The surface that the binder covers is a patch of β-strands and neighbouring loops on the Replication factor A C-terminal domain-containing protein from Neocallimastigaceae. Lysines and arginines are plentiful there, interspersed with hydrophobic and polar side chains. The binder is a 93-residue miniprotein. All structures and binding outcomes described here come from computation, with nothing measured in the lab.

Target sequence: MPITKIRNILSSKQIPNKYRCRVKVVDYMPRKFENFTRPYCTICKKTFDKVKDHEPVCVRCEASGNKIKYAFLFSLLVEDDGKHFLPIIIFEIGKLWKFGTKHYYIDKEKVIGGSKTTLCGNYFDVCIERYKTKQGIRQKVFDTRLI

Starting binder sequence: MYTDEQIEELVEQAKEIIKNRDYSGATEMTLEQAEKYIAELYKQAPSAWEVPDDDDDGEPGFYLIPVGDTVYLIYLINDEEISKGYVFELTAQ

This is the structural model for those sequences.
Amino acid sequence: MPITKIRNILSSKQIPNKYRCRVKVVDYMPRKFENFTRPYCTICKKTFDKVKDHEPVCVRCEASGNKIKYAFLFSLLVEDDGKHFLPIIIFEIGKLWKFGTKHYYIDKEKVIGGSKTTLCGNYFDVCIERYKTKQGIRQKVFDTRLI
Amino acid sequence: MYTDEQIEELVEQAKEIIKNRDYSGATEMTLEQAEKYIAELYKQAPSAWEVPDDDDDGEPGFYLIPVGDTVYLIYLINDEEISKGYVFELTAQ
Repeated sequence: MPITKIRNILSSKQIPNKYRCRVKVVDYMPRKFENFTRPYCTICKKTFDKVKDHEPVCVRCEASGNKIKYAFLFSLLVEDDGKHFLPIIIFEIGKLWKFGTKHYYIDKEKVIGGSKTTLCGNYFDVCIERYKTKQGIRQKVFDTRLI
Repeated sequence: MYTDEQIEELVEQAKEIIKNRDYSGATEMTLEQAEKYIAELYKQAPSAWEVPDDDDDGEPGFYLIPVGDTVYLIYLINDEEISKGYVFELTAQ
């Protein structure tokens, strides 16, 4: 899969589409790395807010225990040429997430394999899907195996 | 320019505005106008923050785009009753 420049992604009228990009992280959200994960209810299929020092209980259906997993949910702002920028969302439920040369995974609620400072390094390849939502055109990460 | 604490406060302020459906402080525009406005703000901003939706995981919620001393909160609604963009001008504390 060839590398596509952000400039060409932004000008393309082909939506939805999938791209491989070589990019660098400019910024991220949320501000704290421990908040890159959220508890996820497998019954409701939605994340919910953590409660400090408490076992997670789904706010919608009160499920707990093995019904609850953790997911990565965060956003990055990336660039490839210093002039064009692209926001991307990472949503991955309780599995290995590969980012550049780093492997991140969730063990219980804790992210293992890195920190937010390891996100802001050299350029890396990422696969994104650009798609329409009811709130506009957005990008999300898909299939991190294409390093 | 902005500290992590300032940014997190702006995020919470934005969430409260949207939760309460308080659009009284917004400049209202069409979705097309809002997308163009976002694109123009990206050219001026040193950074931008897309905050995912709390209730619709993996979907966009709102944008915070800092330009100078102003942080633009942009929220897009496209449902059966409302098809609009709302632009708020926020100031960090």

At the outset, the binder's first helix lies against target M29 and R31, and its second strand runs past target D27, S75, P87 and I89. An acidic binder loop reaches target K46, T47 and R60, while the third and fourth strands meet target K134, Q135 and R138. Each round alters the reference, meaning the best design so far, and is compared with it.

Round 1 makes the substitution E8K in the first helix, and predicted binding is reduced. Binder E8 rests against target R31, whereas the lysine variant cannot be placed on the target with confidence. A positive charge next to arginine is a plausible cause. The starting design remains the reference.

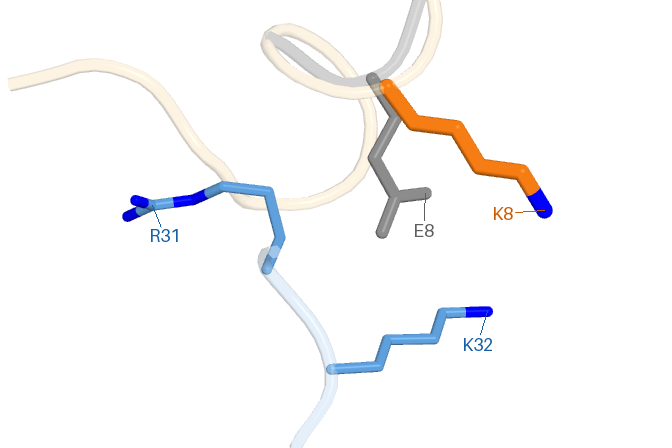
E8K near target R31 and K32, with the variant laid onto the earlier design's pose, the old side chain in gray, the new one in orange and target residues in blue. The close-ups each come from a single predicted structure, whose polar contacts are dashed; some don't hold up in repeat predictions, and the text doesn't count them.

Round 2 tries I7L, in the same helix, which is predicted to be deleterious. Binder I7 also lies against target R31, and with leucine there is no reliable model of the complex. The two side chains are equal in size and differ in branching, so shape may matter here. Isoleucine stays.

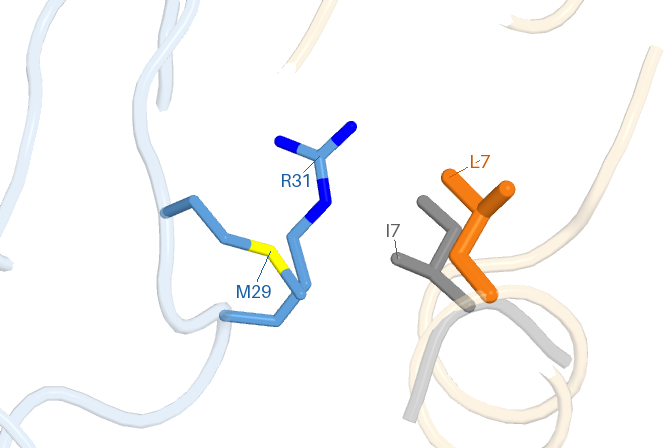
I7L with target M29 and R31.

Round 3 combines A39D, E59D and Y63F, and the modelled interaction gets stronger. Binder position 39, in the second helix, has no lasting target contact before or after. Loop position 59 shifts from grazing target I89, Y131 and T133 to grazing K134 and Q135. In the third strand, F63 lacks the hydroxyl that bonded to target R138, but its ring stays against that arginine and also meets P87. Binder P60 gains contact with target Q135, and binder N78 loses its hydrogen bond to the target K134 backbone. No single substitution can be credited, and all three enter the reference.

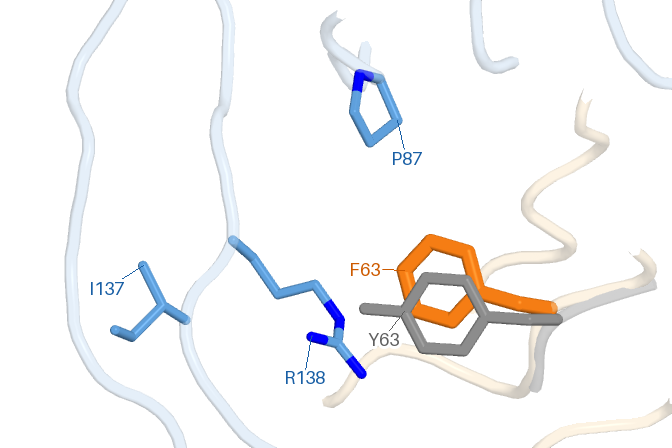
Y63F with target P87, I137 and R138.

In round 4, the loop substitution P60G is predicted to be advantageous. The proline sits against target Q135, while glycine only brushes Q135 and R138. Binder E35 now lies against target I137 and hydrogen-bonds to its backbone, and binder Y42 takes over from F63 at target P87. Removing the rigid proline may let the surrounding residues settle more favourably. G60 is carried forward.

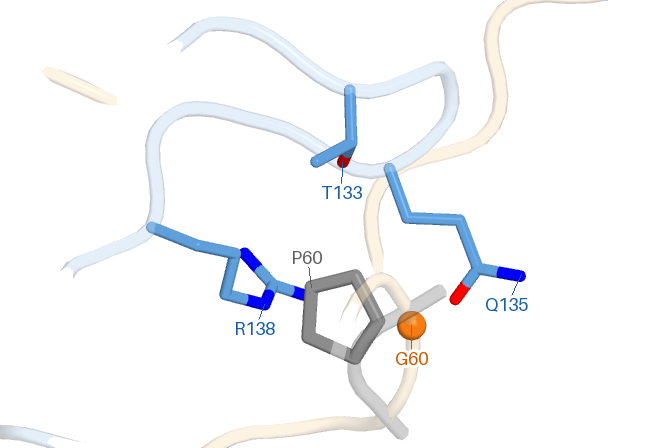
P60G with target T133, Q135 and R138.

Round 5 introduces D4E, W49R and I82L together, and predicted binding is sharply reduced. In the reference, binder D4 forms a salt bridge with target R31, and W49, in the second strand, hydrogen-bonds to target D27 while covering D27 and M29. Loop residue I82 has no stable contact. The variant yields no trustworthy pose. Exchanging a broad aromatic ring for a positive charge near R31 is a reasonable suspect, but the effects cannot be separated, and none of the three is kept.

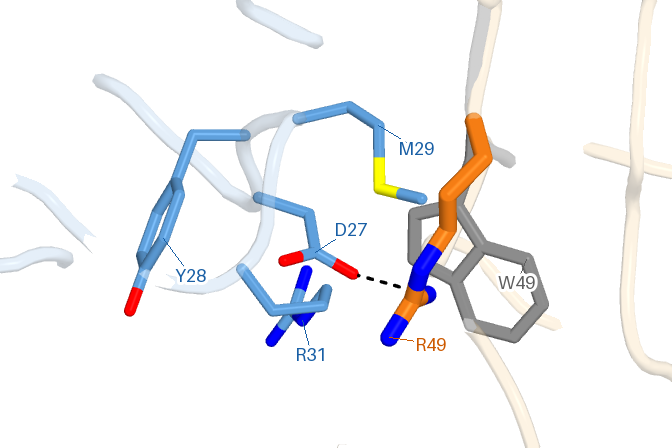
W49R with target D27, Y28, M29 and R31.

Round 6 makes Y42L in the second helix, which is predicted to be beneficial. The tyrosine presses on target P87, whereas leucine sits lightly beside target L77, F85 and P87. Binder F63 regains P87, although binder V11 leaves target M29 and W49 stops stacking against target D27. A smaller aliphatic side chain may suit this hydrophobic patch better than an aromatic ring. This design becomes the reference.

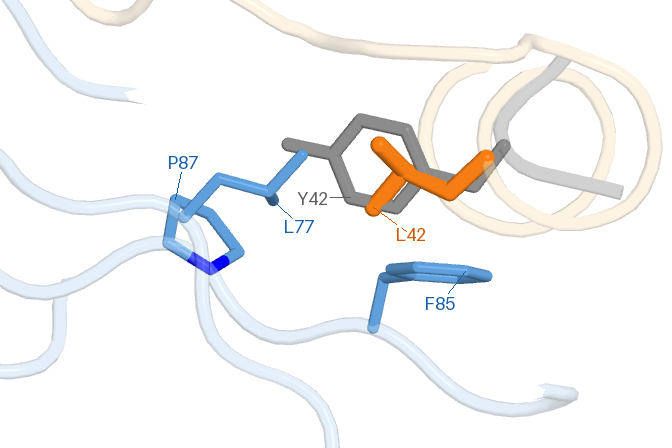
Y42L with target L77, F85 and P87.

With D55E in round 7, predicted binding is essentially unchanged. Either acid at this loop position lies against target K46 and forms a salt bridge with target R60, so the extra methylene seems easy to accommodate. The reference keeps D55.

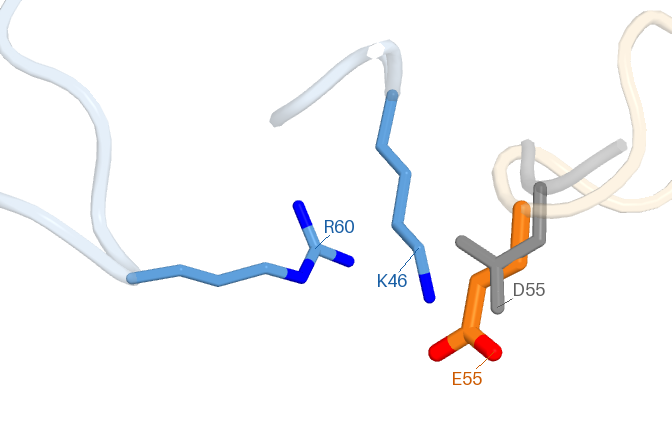
D55E with target K46 and R60.

Round 8 restores the original glutamate through D59E, and this is predicted to be neutral. In the current reference, binder D59 contacts and hydrogen-bonds with target Y131 and T133 and pairs with K140, while glutamate merely skims target Q135. Binder D55 also loses its salt bridge to target R60, but binder E35 gains one to target R138 and V11 returns to target M29. These shifts may offset one another. D59 stays.

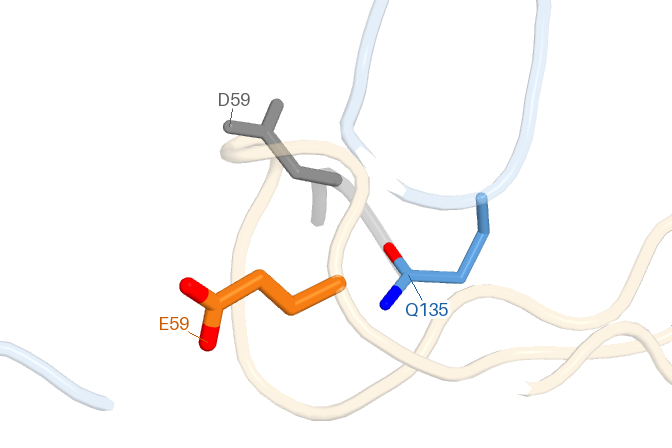
D59E with target Q135, the old binder laid onto the new pose.

Round 9 tests D55T, which is predicted to be tolerated. Threonine cannot form the salt bridge to target R60 and only just reaches target K46. Taken with the glutamate result, this suggests that neither length nor charge matters much at binder position 55. The reference is unchanged.

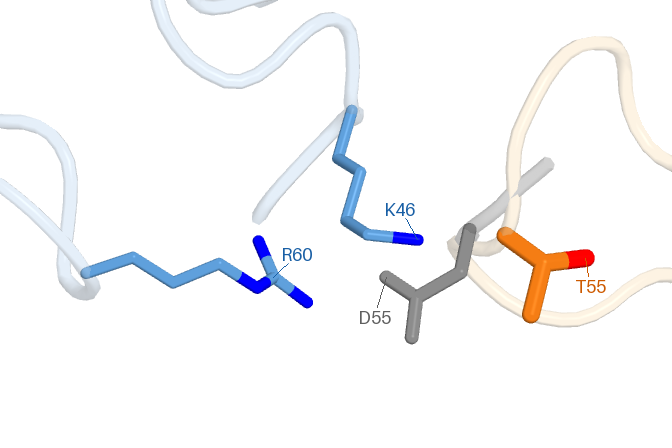
D55T with target K46 and R60.

Round 10 reverses a charge in the second helix with E35R, and the modelled interaction gets weaker. Arginine still lies against target I137 but loses the glutamate's hydrogen bond to that residue's backbone. Binder E50, D55 and D59 also give up contacts with target P87, R60 and T133, respectively. A carboxylate probably fits better because it can accept a backbone hydrogen bond and complements nearby target R138. E35 is retained.

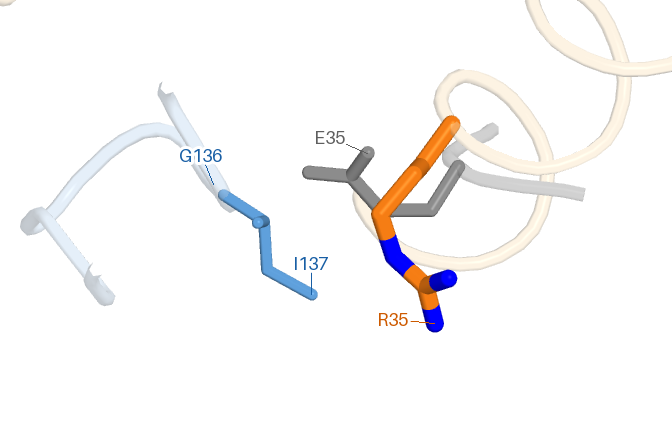
E35R with target G136 and I137.

In round 11, I7M is predicted to be strongly damaging. Binder I7 now sits against both target M29 and R31, and methionine holds no consistent contact with the target. Binder S47 stops resting on target D27, and new contacts from binder P46 to target F85 and binder Y75 to target Q135 do not compensate. As with leucine, the loss of isoleucine's β-branched shape may be responsible. The substitution is dropped.

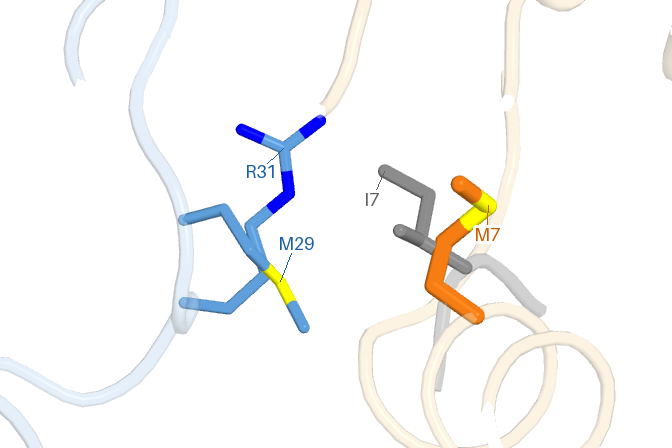
I7M with target M29 and R31.

Round 12 makes N78S in the fourth strand, leaving predicted binding about the same. Both side chains lie against target K134, and the serine variant adds a hydrogen bond between the two backbones. That bond needs no particular side chain and brings no evident gain. N78 remains.

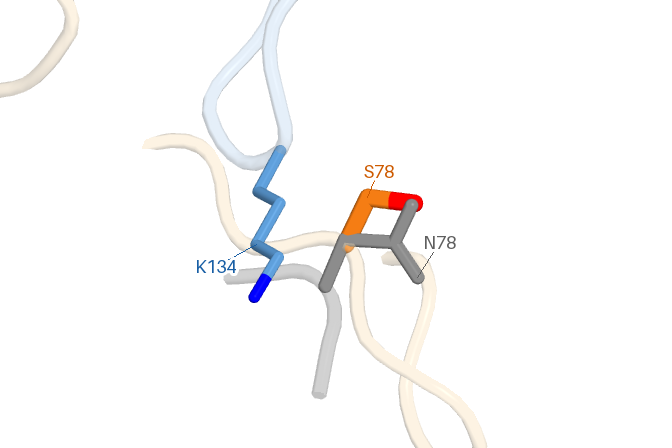
N78S with target K134.

Round 13 groups I7L, A48E and G60D, and the modelled interaction gets much weaker. In the reference, binder I7 meets target M29 and R31, loop residue A48 rests on target L77, and G60 brushes target Q135 and R138. No dependable pose emerges for the variant. I7L was already unfavourable alone, A48E puts a charge beside a leucine, and G60D restricts a flexible loop, but their shares are unknown. All three are discarded.

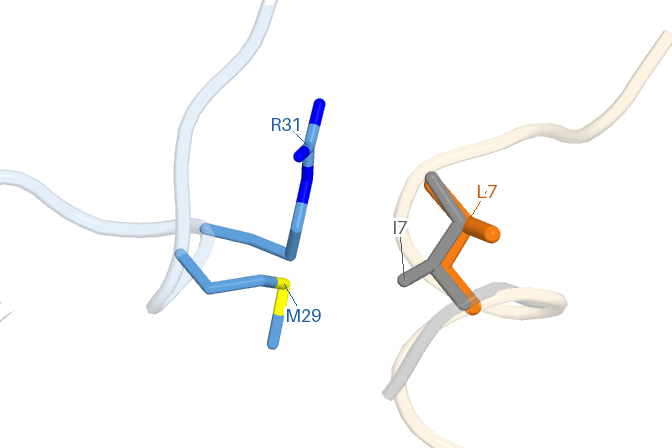
I7L with target M29 and R31, the variant laid onto the earlier design's pose.

Round 14 brings Y75S, in the fourth strand, which is predicted to be neutral. The tyrosine makes only glancing contact with target Q135, and serine makes none that persists. Binder V11 gains target M29 as binder E50 loses target P87. The ring appears to contribute little to the interface, and the reference stands.

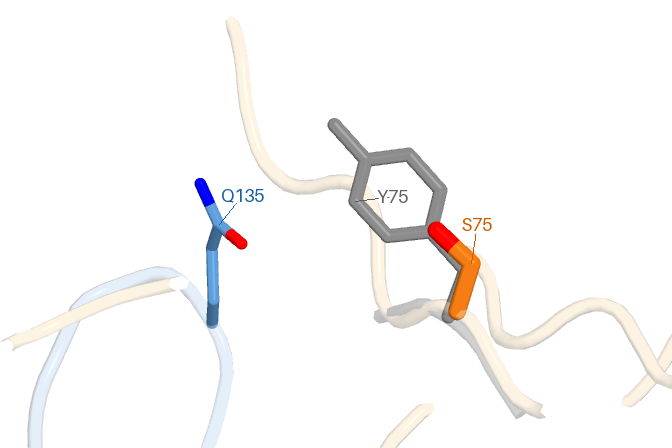
Y75S with target Q135.

With L42F in round 15, predicted binding is reduced. Leucine's light contacts with target L77, F85 and P87 disappear. Binder E35 comes away from target I137 and binder D59 no longer rests on target T133, although binder Y75 gains a hydrogen bond to target Q135. Both aromatics tried at position 42 fare worse than leucine, which points to ring bulk rather than the tyrosine hydroxyl as the difficulty. L42 stays.

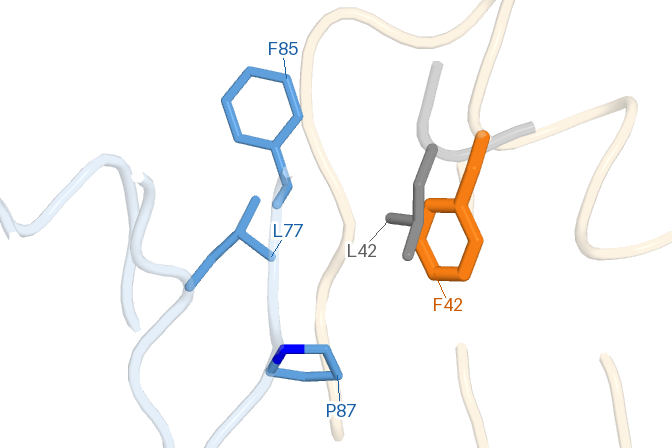
L42F with target L77, F85 and P87.

Round 16 tries S47L, in the loop before the second strand, and it is predicted to be highly deleterious. Serine hydrogen-bonds to target D27, whereas leucine touches D27 and L77 without that bond. Binder A48 loses target L77, F63 loses target P87, and E35 loses its bond to the target I137 backbone, while V11 gains target M29. A bulky nonpolar group probably deprives the aspartate of a partner and crowds its surroundings. S47 is kept.

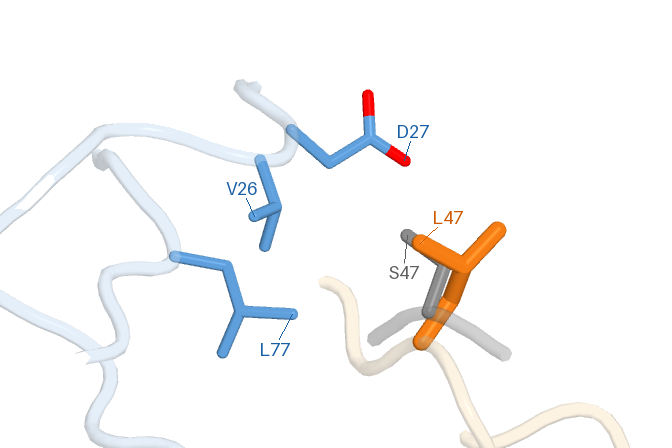
S47L with target V26, D27 and L77.

Round 17 makes L76Q in the fourth strand, and predicted binding is improved. Leucine simply lies against target Q135. Glutamine preserves that contact and also hydrogen-bonds to the Q135 backbone and to target R138, while binder D59 loses its backbone bond to target T133. An amide, able to donate and accept hydrogen bonds, seems better matched to this polar site. Q76 joins the reference.

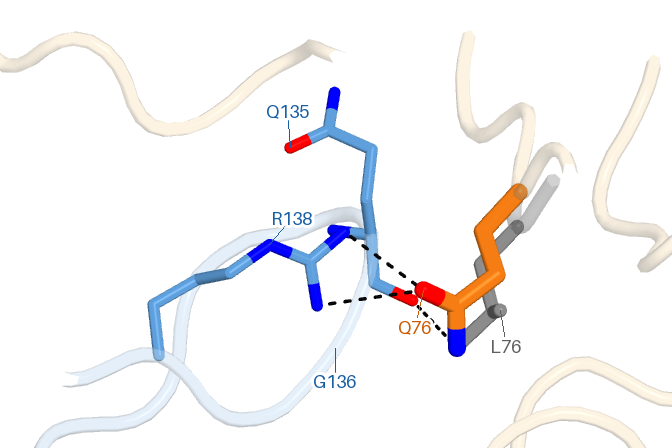
L76Q with target Q135, G136 and R138.

Round 18 applies I7M to the updated reference, and the modelled interaction gets far weaker. This time methionine keeps isoleucine's contacts with target M29 and R31. However, binder E8 leaves target R31, S47 no longer rests on target D27, and D59 loses a backbone bond to target R138. Binder L42, A48 and N78 gain contacts with target L77, D27 and K134, respectively. The contacts alone do not explain so large a drop, though S47 slips with methionine on both occasions. I7 is retained.

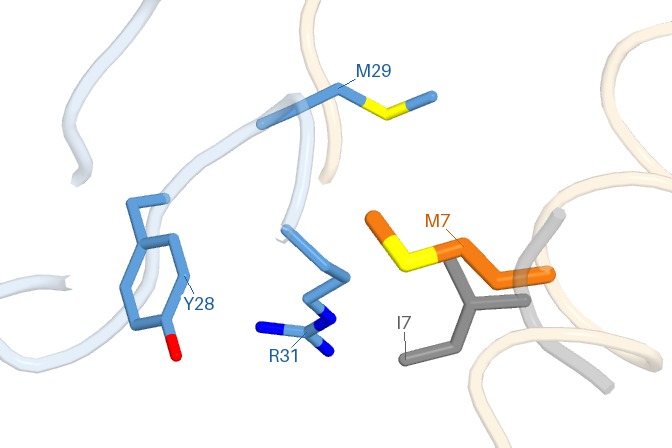
I7M with target Y28, M29 and R31.

The best design overall is the one from round 17, carrying A39D, Y42L, E59D, P60G, Y63F and L76Q. Its interface is modelled with confidence, and its predicted binding is greatly improved over the start.

Final binder sequence: MYTDEQIEELVEQAKEIIKNRDYSGATEMTLEQAEKYIDELLKQAPSAWEVPDDDDDGDGGFFLIPVGDTVYLIYQINDEEISKGYVFELTAQ

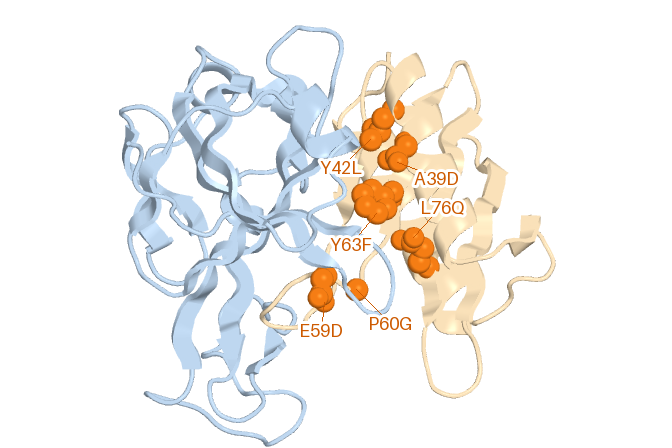
The whole final complex, with the target in pale blue, the binder in pale orange and the side chains that differ from the start as orange spheres.

For this target, the predictions favor isoleucine at binder position 7 against target M29 and R31, flanked by the acids D4 and E8. They favor a small hydrogen-bonding residue, serine, at binder position 47 facing target D27. Binder W49 also engages target D27 and M29, while E50 and P52 lie along target S75, I89 and L73, although none of these three is tested alone.

Around the target's 134–138 segment, the predictions favor glutamate at binder position 35, glutamine at 76 and glycine rather than proline at 60. Leucine is preferred at 42, beside the hydrophobic patch, leaving binder F63 against target P87 and R138. The binder's acidic loop complements target R38, K46, R60 and K140, yet positions 55 and 59 tolerate the changes tried, as do 75 and 78. The changes to avoid, on these predictions, are positive charge at binder positions 8 and 35, leucine or methionine at 7, an aromatic ring at 42 and a bulky hydrophobic side chain at 47.